An exposed β-strand poses a twofold chemical problem: its backbone needs hydrogen-bond partners, while its mixed polar and nonpolar side chains need a complementary surface. The target, an Apea-like HEPN domain-containing protein from Ralstonia, presents such a strand near its C-terminus. All structures and binding effects described here are computed, not measured.

Target sequence: MPYYQAYSDFTAQEKSVSALYGMLALLEQDHRNTALLCPIVVFMAFSIESYVNTLGARAVPFWDAIERLQWRAKLEILHTTTGATPDWSRGPLQFASEVFRLRDRLAHGKPERVYGEKVLDGAEPWKMVFGEGLQPKWFKSITRDWVLDSRDRFRQMMTYLESLMGYDEGDHLLAATSSVLLVDEATTAPSDG

Starting 63-residue minibinder: MTEKEKRRKARARRVTRQQIAAHQQNLVNEGYTGAYRIEVAVKQLTDDITEVTVRVILLGKLQ

Structure prediction before any mutation:
């Protein structure tokens, strides 16, 4: 008997990418939205890794067994499936490495003591304590300018992944998919041609 | 073209329109006003099964 069966493939990647671009737009509109700097870095990492998992699930039948491997290992696997050799020292993979390093420091950070310069007795050391210079170098690198410059670098990374796996530009911006299976009744008629 | 092939095509076209209309309505309901692209793929998986896939790509986020 004929029937329809619809299905949908949900991806967390779409939600992460949408949130990322939304936060970047807000940051660009108002320079005072500095609370968005760290979340943007985190969501760049989420977006890259979730898209790697999306691509992996399409290309590798056993991806469910390996989806929780480290992000770098998963990227090595994707390159292998296409015969490409990754260049970790420059370009988009170098950017991915920067982003994941920052994400890891934000996610796994324990308290970190930062020392100021030693000064001679009689100076005003309390002025040094209140200065911005007593934050770790890695955290001070997350500036508004760096984050906004990273928008193009992120797009280059996503385009790199699209091209690596043979997809058109914009594949990572997929917002919805619907599929319908149209099932016919099998026929035994000899004259169907 | 056989009558079976004509029926398959008609059925696939009808389902494609319904899927596109549903996606367009969802964009309206969500307040999306940017550019977008609709991709349609029709595959014959077996003699008895046709798959119609519709994909929505939001181009406005590239700006």
């Amino acid at each position: 008997m004929p029937y329809y069966q619809a299905y949908s493939d949900f991806t967390a990647q779409e939600k992460s990418v949408s949130a990322l671009y939304g936060m970047l737009a807000l940051l660009e509109q108002d320079h005072r939205n500095t609370a968005l700097l760290c979340p943007i870095v985190v969501f760049m990492a989420f977006s890259i890794e979730s898209y790697v998992n999306t691509l992996g699930a399409r290309a590798v039948p056993f991806w469910d067994a390996i989806e929780r491997l480290q992000w770098r290992a998963k990227l090595e696997i994707l390159h292998t499936t296409t015969g490409a050799t990754p260049d970790w020292s420059r370009g988009p993979l170098q950017f991915a490495s920067e982003v994941f390093r920052l994400r890891d420091r934000l996610a796994h950070g324990k308290p970190e003591r930062v020392y100021g310069e030693k000064v001679l007795d009689g100076a005003e050391p309390w002025k040094m304590v209140f200065g911005e210079g007593l934050q770790p170098k890695w955290f001070k690198s997350i500036t508004r300018d760096w984050v906004l410059d990273s928008r193009d670098r992120f797009r280059q990374m996503m385009t790199y992944l699209e091209s690596l796996m043979g997809y058109d530009e914009g594949d990572h911006l997929l917002a919805a998919t619907s599929s319908v299976l149209l099932v016919d009744e099998a026929t035994t008629a000899p004259s169907d041609g | 073209m056989t009558e079976k092939e004509k029926r398959r095509k008609a059925r696939a076209r009808r389902v494609t329109r319904q899927q596109i209309a549903a996606h367009q309505q969802n964009l309206v309901n969500e307040g999306y006003t940017g550019a977008y692209r609709i991709e349609v793929a029709v595959k014959q998986l077996t003699d008895d099964i046709t798959e119609v896939t519709v994909r929505v790509i939001l181009l406005g986020k590239l700006q």

The binder's second strand pairs with target residues A175 to D184. Its first helix covers target Y4, V180 and L182, and its C-terminal loop reaches target S18, R155 and L173. Each trial introduces mutations into the parent, the best binder so far.

## Trial 1: R11I and D48E

In this binder, R11I with D48E does not appreciably alter predicted binding. In the helix, isoleucine retains contact with target Y4 and L182 but loses arginine's salt bridge to D184 and hydrogen bonds to the target backbone. Binder loop residue 48 keeps its backbone bond to target D184 and gains contact with A186. The arginine's polar interactions appear dispensable in this pairing, and the parent stays.

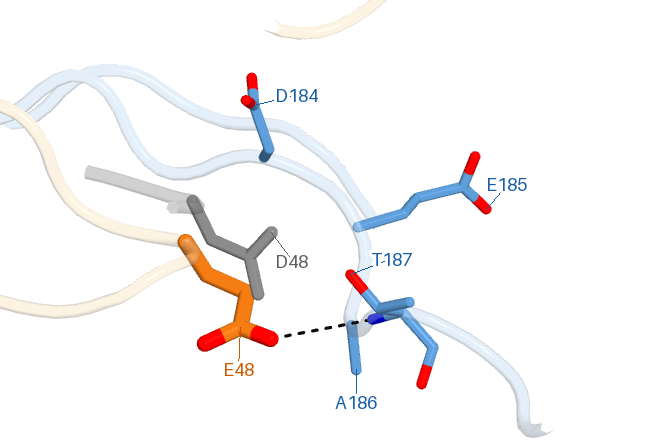
D48E, with the old side chain gray, the new one orange, and target D184 to T187 blue. Only one of the repeated predictions is pictured each time, with dashes for its possible hydrogen bonds; the text follows the consensus of the predictions, so the two can differ.

## Trial 2: K4L and L62E

The binder bearing K4L and L62E is predicted to stick to the target about as well as the parent. The new helix leucine only grazes target D184. In the terminal loop, glutamate gives up leucine's contact with target L173 and the backbone hydrogen bond to target R155, suggesting that these contribute little here. Neither mutation is kept.

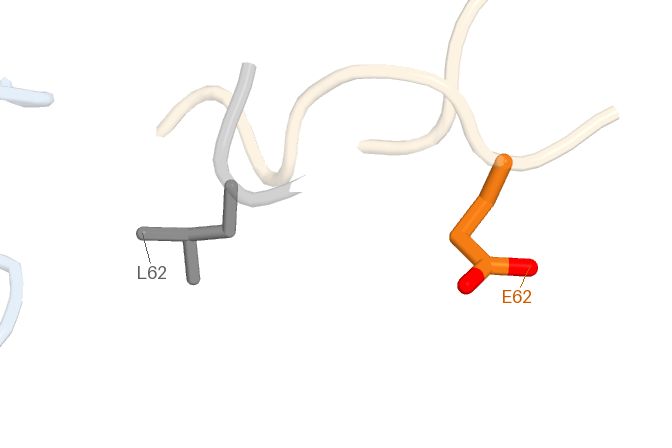
L62E, with the old binder overlaid on the new pose and no target residue near enough to draw.

## Trial 3: R55K and L62E

If we introduce R55K and L62E, we expect steady binding. On the pairing strand, lysine still meets target L174 but loses T177 and the salt bridge to D171. An unfavorable approach to the positively charged target R58 also disappears, possibly compensating. Binder E62 again makes no stable contact, and the parent is unchanged.

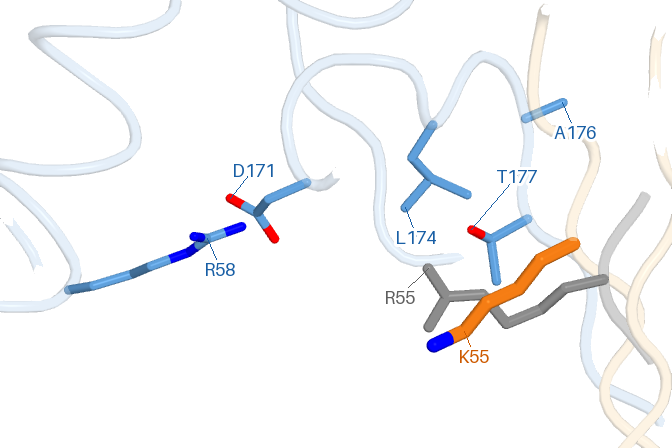
R55K beside target R58, D171, L174 and T177.

## Trial 4: V15I and D48E

With V15I and D48E, the modelled complex seems just as tightly bound. The larger helix residue keeps target V180 and L182 but loses Y4. Binder residue 48 bonds to target D184 through its backbone, which may explain why either acid serves. Neither mutation is retained.

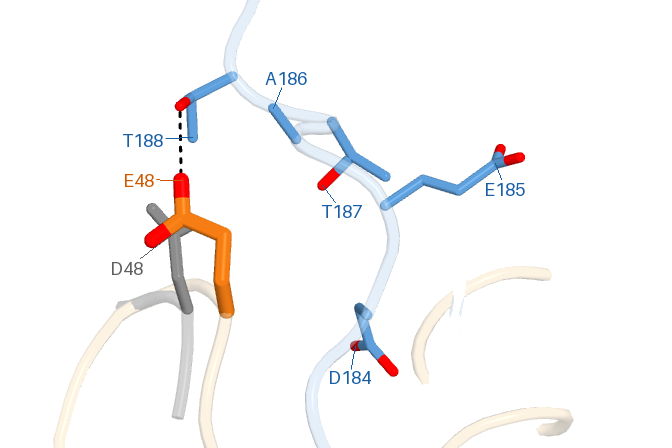
D48E alongside target D184 to T188.

## Trial 5: E51Y and V54S

The predicted effect of E51Y and V54S on binding, judged against the parent, is a large reduction. Both lie on the pairing strand, where E51 hydrogen-bonds to target Y7 and contacts L181, and binder V54 pairs with the backbone of target S178. The variant cannot be placed reliably, so its contacts offer no explanation. Losing the glutamate's bond or valine's strong β-strand preference could be responsible. The pair is discarded.

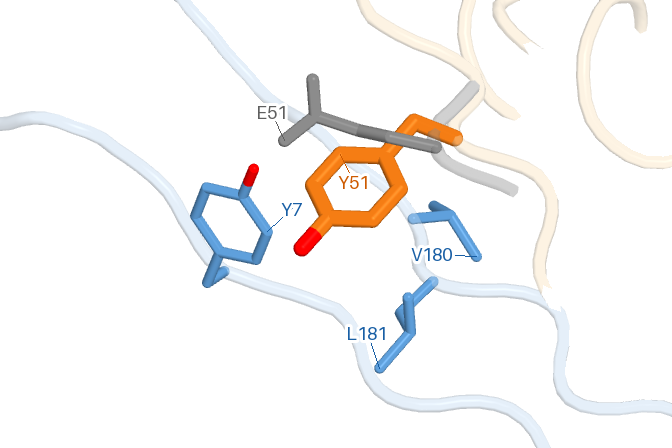
E51Y near target Y7, V180 and L181.

## Trial 6: R55S and K61P

In this binder, R55S with K61P leaves computed binding essentially unaltered. Serine merely brushes target L174, A176 and T177, shedding both the attraction and the repulsion that arginine experiences. In the loop, proline trades a hydrogen bond to target S18 for contact with Y21. The parent stays.

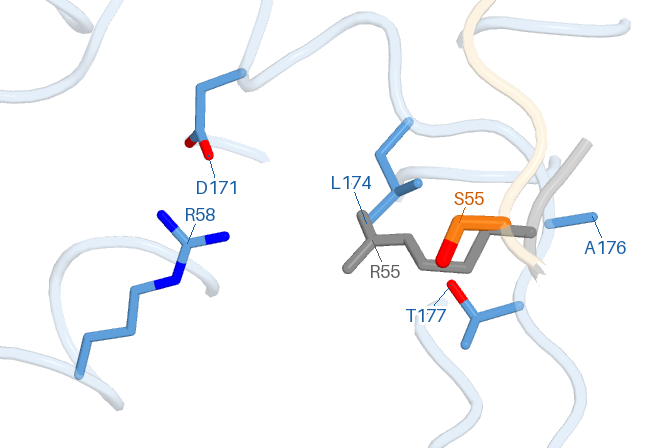
R55S with target R58, D171, L174 and T177.

## Trial 7: K61E and L62F

The binder bearing K61E and L62F is expected to hold the target as well as the parent does. Glutamate loses the bond to target S18, while phenylalanine rests against target R155, E169 and L173. This exchange of loop contacts brings no net benefit and is not kept.

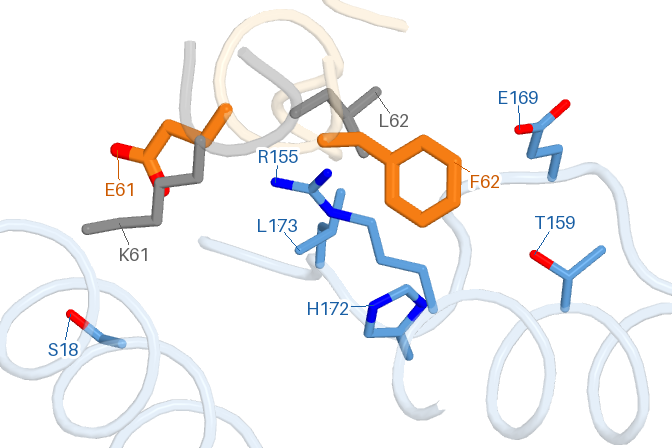
K61E and L62F among target S18, R155, E169 and L173.

## Trial 8: L45E and V56T

If we introduce L45E and V56T, the prediction is steady binding. On the binder's first strand, L45 has only a glancing contact with target L181 to lose. On the second, threonine preserves the backbone bonds to target A175 and A176, though not valine's packing against A176. Its similar β-branched shape probably suits the strand. The parent is retained.

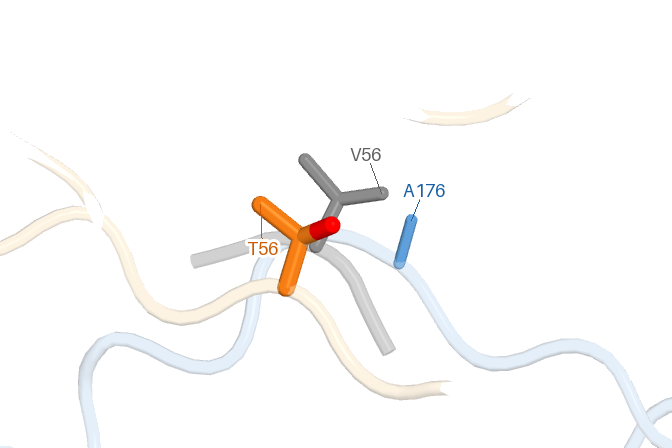
V56T next to target A176.

## Trial 9: V54E and V56M

With V54E and V56M, the modelled complex seems far more loosely bound. The parent's valines pair with the target backbone at S178, A175 and A176, whereas the variant has no dependable docked arrangement. Replacing two β-branched residues with long, flexible ones, one of them charged, may destabilize the strand. Both mutations are dropped.

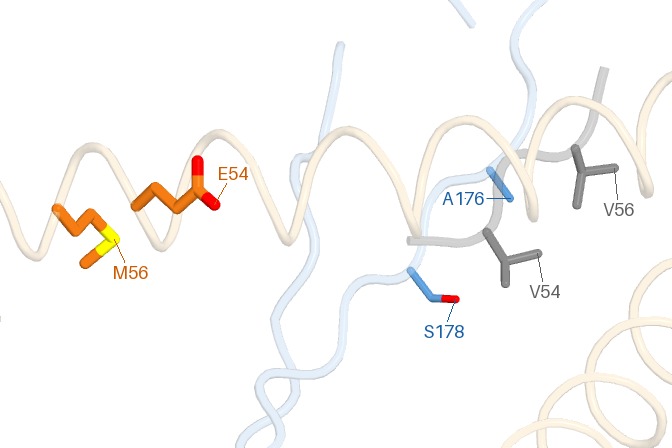
V54E and V56M overlaid on the earlier design's pose, with target A176 and S178.

## Trial 10: L58R and L62D

The computed effect of L58R and L62D on binding is an improvement over the parent. At the end of the pairing strand, arginine maintains contact with target A175 and adds a backbone hydrogen bond to L173. Aspartate loses the loop's contacts with target R155 and L173, and binder R55 loses its salt bridge. Longer strand pairing plausibly outweighs these losses, although neither mutation is tested alone. Both are carried forward.

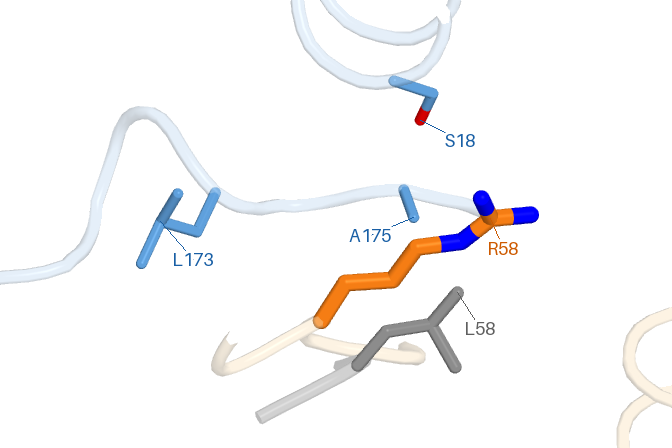
L58R beside target S18, L173 and A175.

## Trial 11: R11H and V54A

In this binder, R11H with V54A reduces predicted binding. Histidine loses arginine's polar interactions and only skims target Y4 and L182, which isoleucine still covers in trial 1. Alanine keeps the backbone bond to target S178 but favors strands less than valine does. Either change could account for the decline, and neither is kept.

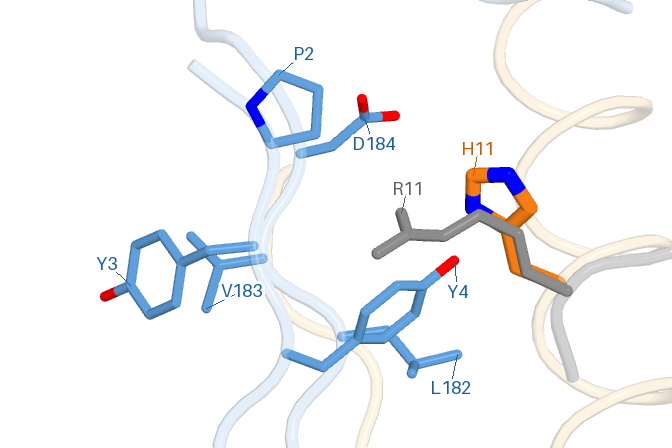
R11H near target Y3, Y4, L182 and D184.

## Trial 12: H23I and T50L

The binder bearing H23I and T50L is predicted to stick less well than the parent. In the helix, histidine contacts target A176 and hydrogen-bonds to S178, whereas isoleucine cannot form that bond and scarcely reaches S178. On the strand, leucine reproduces threonine's backbone bond and packing with target L182. The contacts therefore point toward H23I without isolating it. The parent stays.

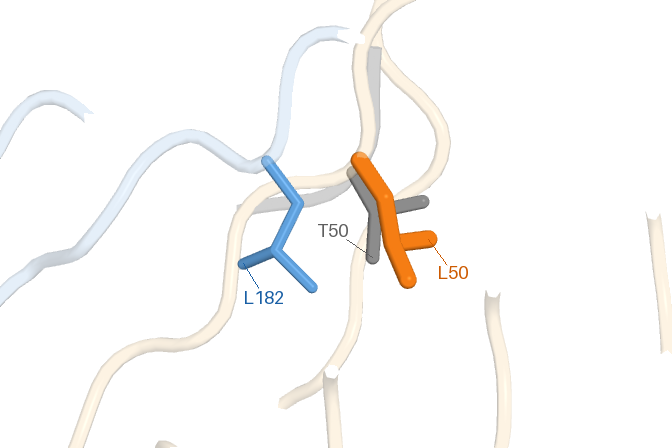
T50L against target L182.

## Trial 13: N29D and K61Y

If we introduce N29D and K61Y, we expect tighter binding. In this parent, binder K61 forms a salt bridge with target E28. Tyrosine instead hydrogen-bonds to target S18 and lies against S18, Y21 and L173, a mixed surface suited to a ring bearing a hydroxyl. Binder D62 also gains contact with target R155, and binder R55 recovers its salt bridge. Helix position 29 makes no lasting contact before or after, so tyrosine is the likelier contributor. Both mutations join the parent.

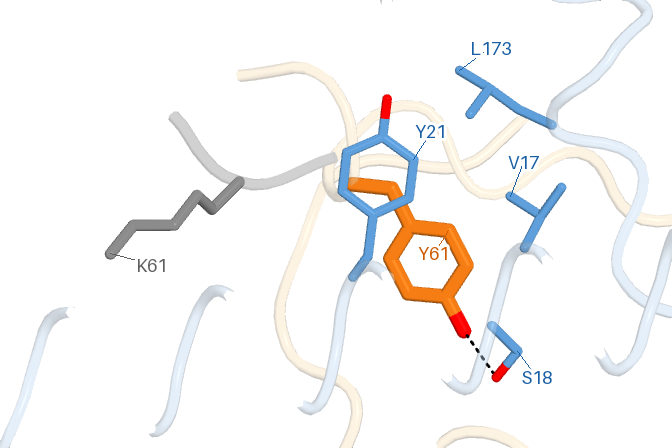
K61Y with target V17, S18, Y21 and L173, the old binder overlaid on the new pose.

## Trial 14: V56T and I57Y

With V56T and I57Y, the modelled complex seems more tightly bound. Threonine again preserves strand pairing. Tyrosine keeps isoleucine's contacts with target L173 and L174 and reaches D171 in place of G170, while binder R55 loses both its salt bridge and its repulsion from target R58. Because V56T belongs to a neutral pair in trial 8, aromatic coverage of this target loop is the more plausible cause. Both mutations are carried forward.

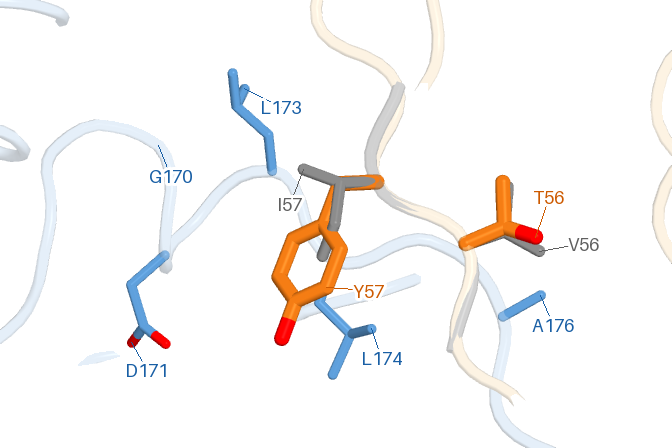
V56T and I57Y alongside target G170, D171, L173, L174 and A176.

## Trial 15: H23F and L45P

The predicted effect of H23F and L45P on binding is a large reduction. Phenylalanine loses histidine's contacts with target A176, T177 and S178, including the hydrogen bond, and binder V15 and Q19 also lose interactions. Proline makes no stable target contact and may distort the binder's first strand by removing a backbone NH. The two effects cannot be separated, and the pair is discarded.

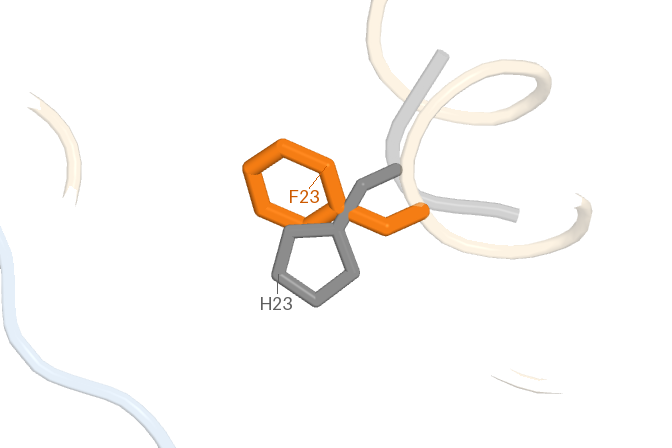
H23F, with the old binder overlaid on the new pose and no target residue within drawing range.

## The resulting design

The best design is that of trial 14, which carries N29D, V56T, I57Y, L58R, K61Y and L62D and is predicted to bind far better than the start.

Final sequence: MTEKEKRRKARARRVTRQQIAAHQQNLVDEGYTGAYRIEVAVKQLTDDITEVTVRTYRLGYDQ

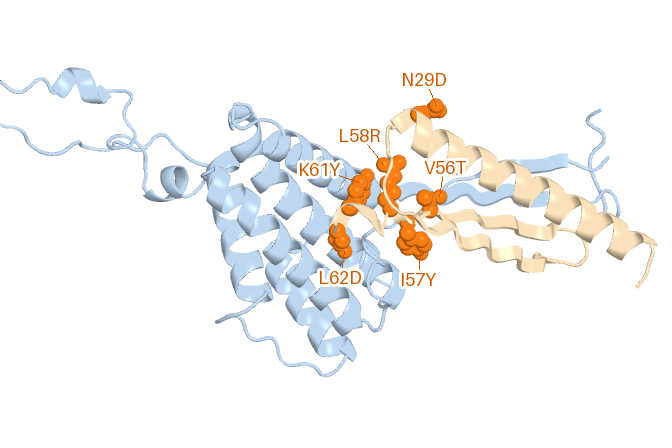
The final complex, with the target pale blue, the binder pale orange and the mutated side chains as orange spheres.

The predictions favor backbone pairing from binder residue 48 through 58, extending to target L173. They support β-branched residues along this strand, with valine at 54 and valine or threonine at 56. The binder's helix fares best with histidine at 23, bonded to target S178, and side chains at 11 and 15 that cover target L182 and its neighbors. Arginine at binder position 58 and tyrosines at 57 and 61 accompany the gains around target L173, whereas binder positions 48, 55 and 62 tolerate the substitutions tried. Although the evidence comes from paired mutations, the predictions argue against small or charged residues at 54, purely hydrophobic replacements at 23 and, less certainly, proline in the first strand.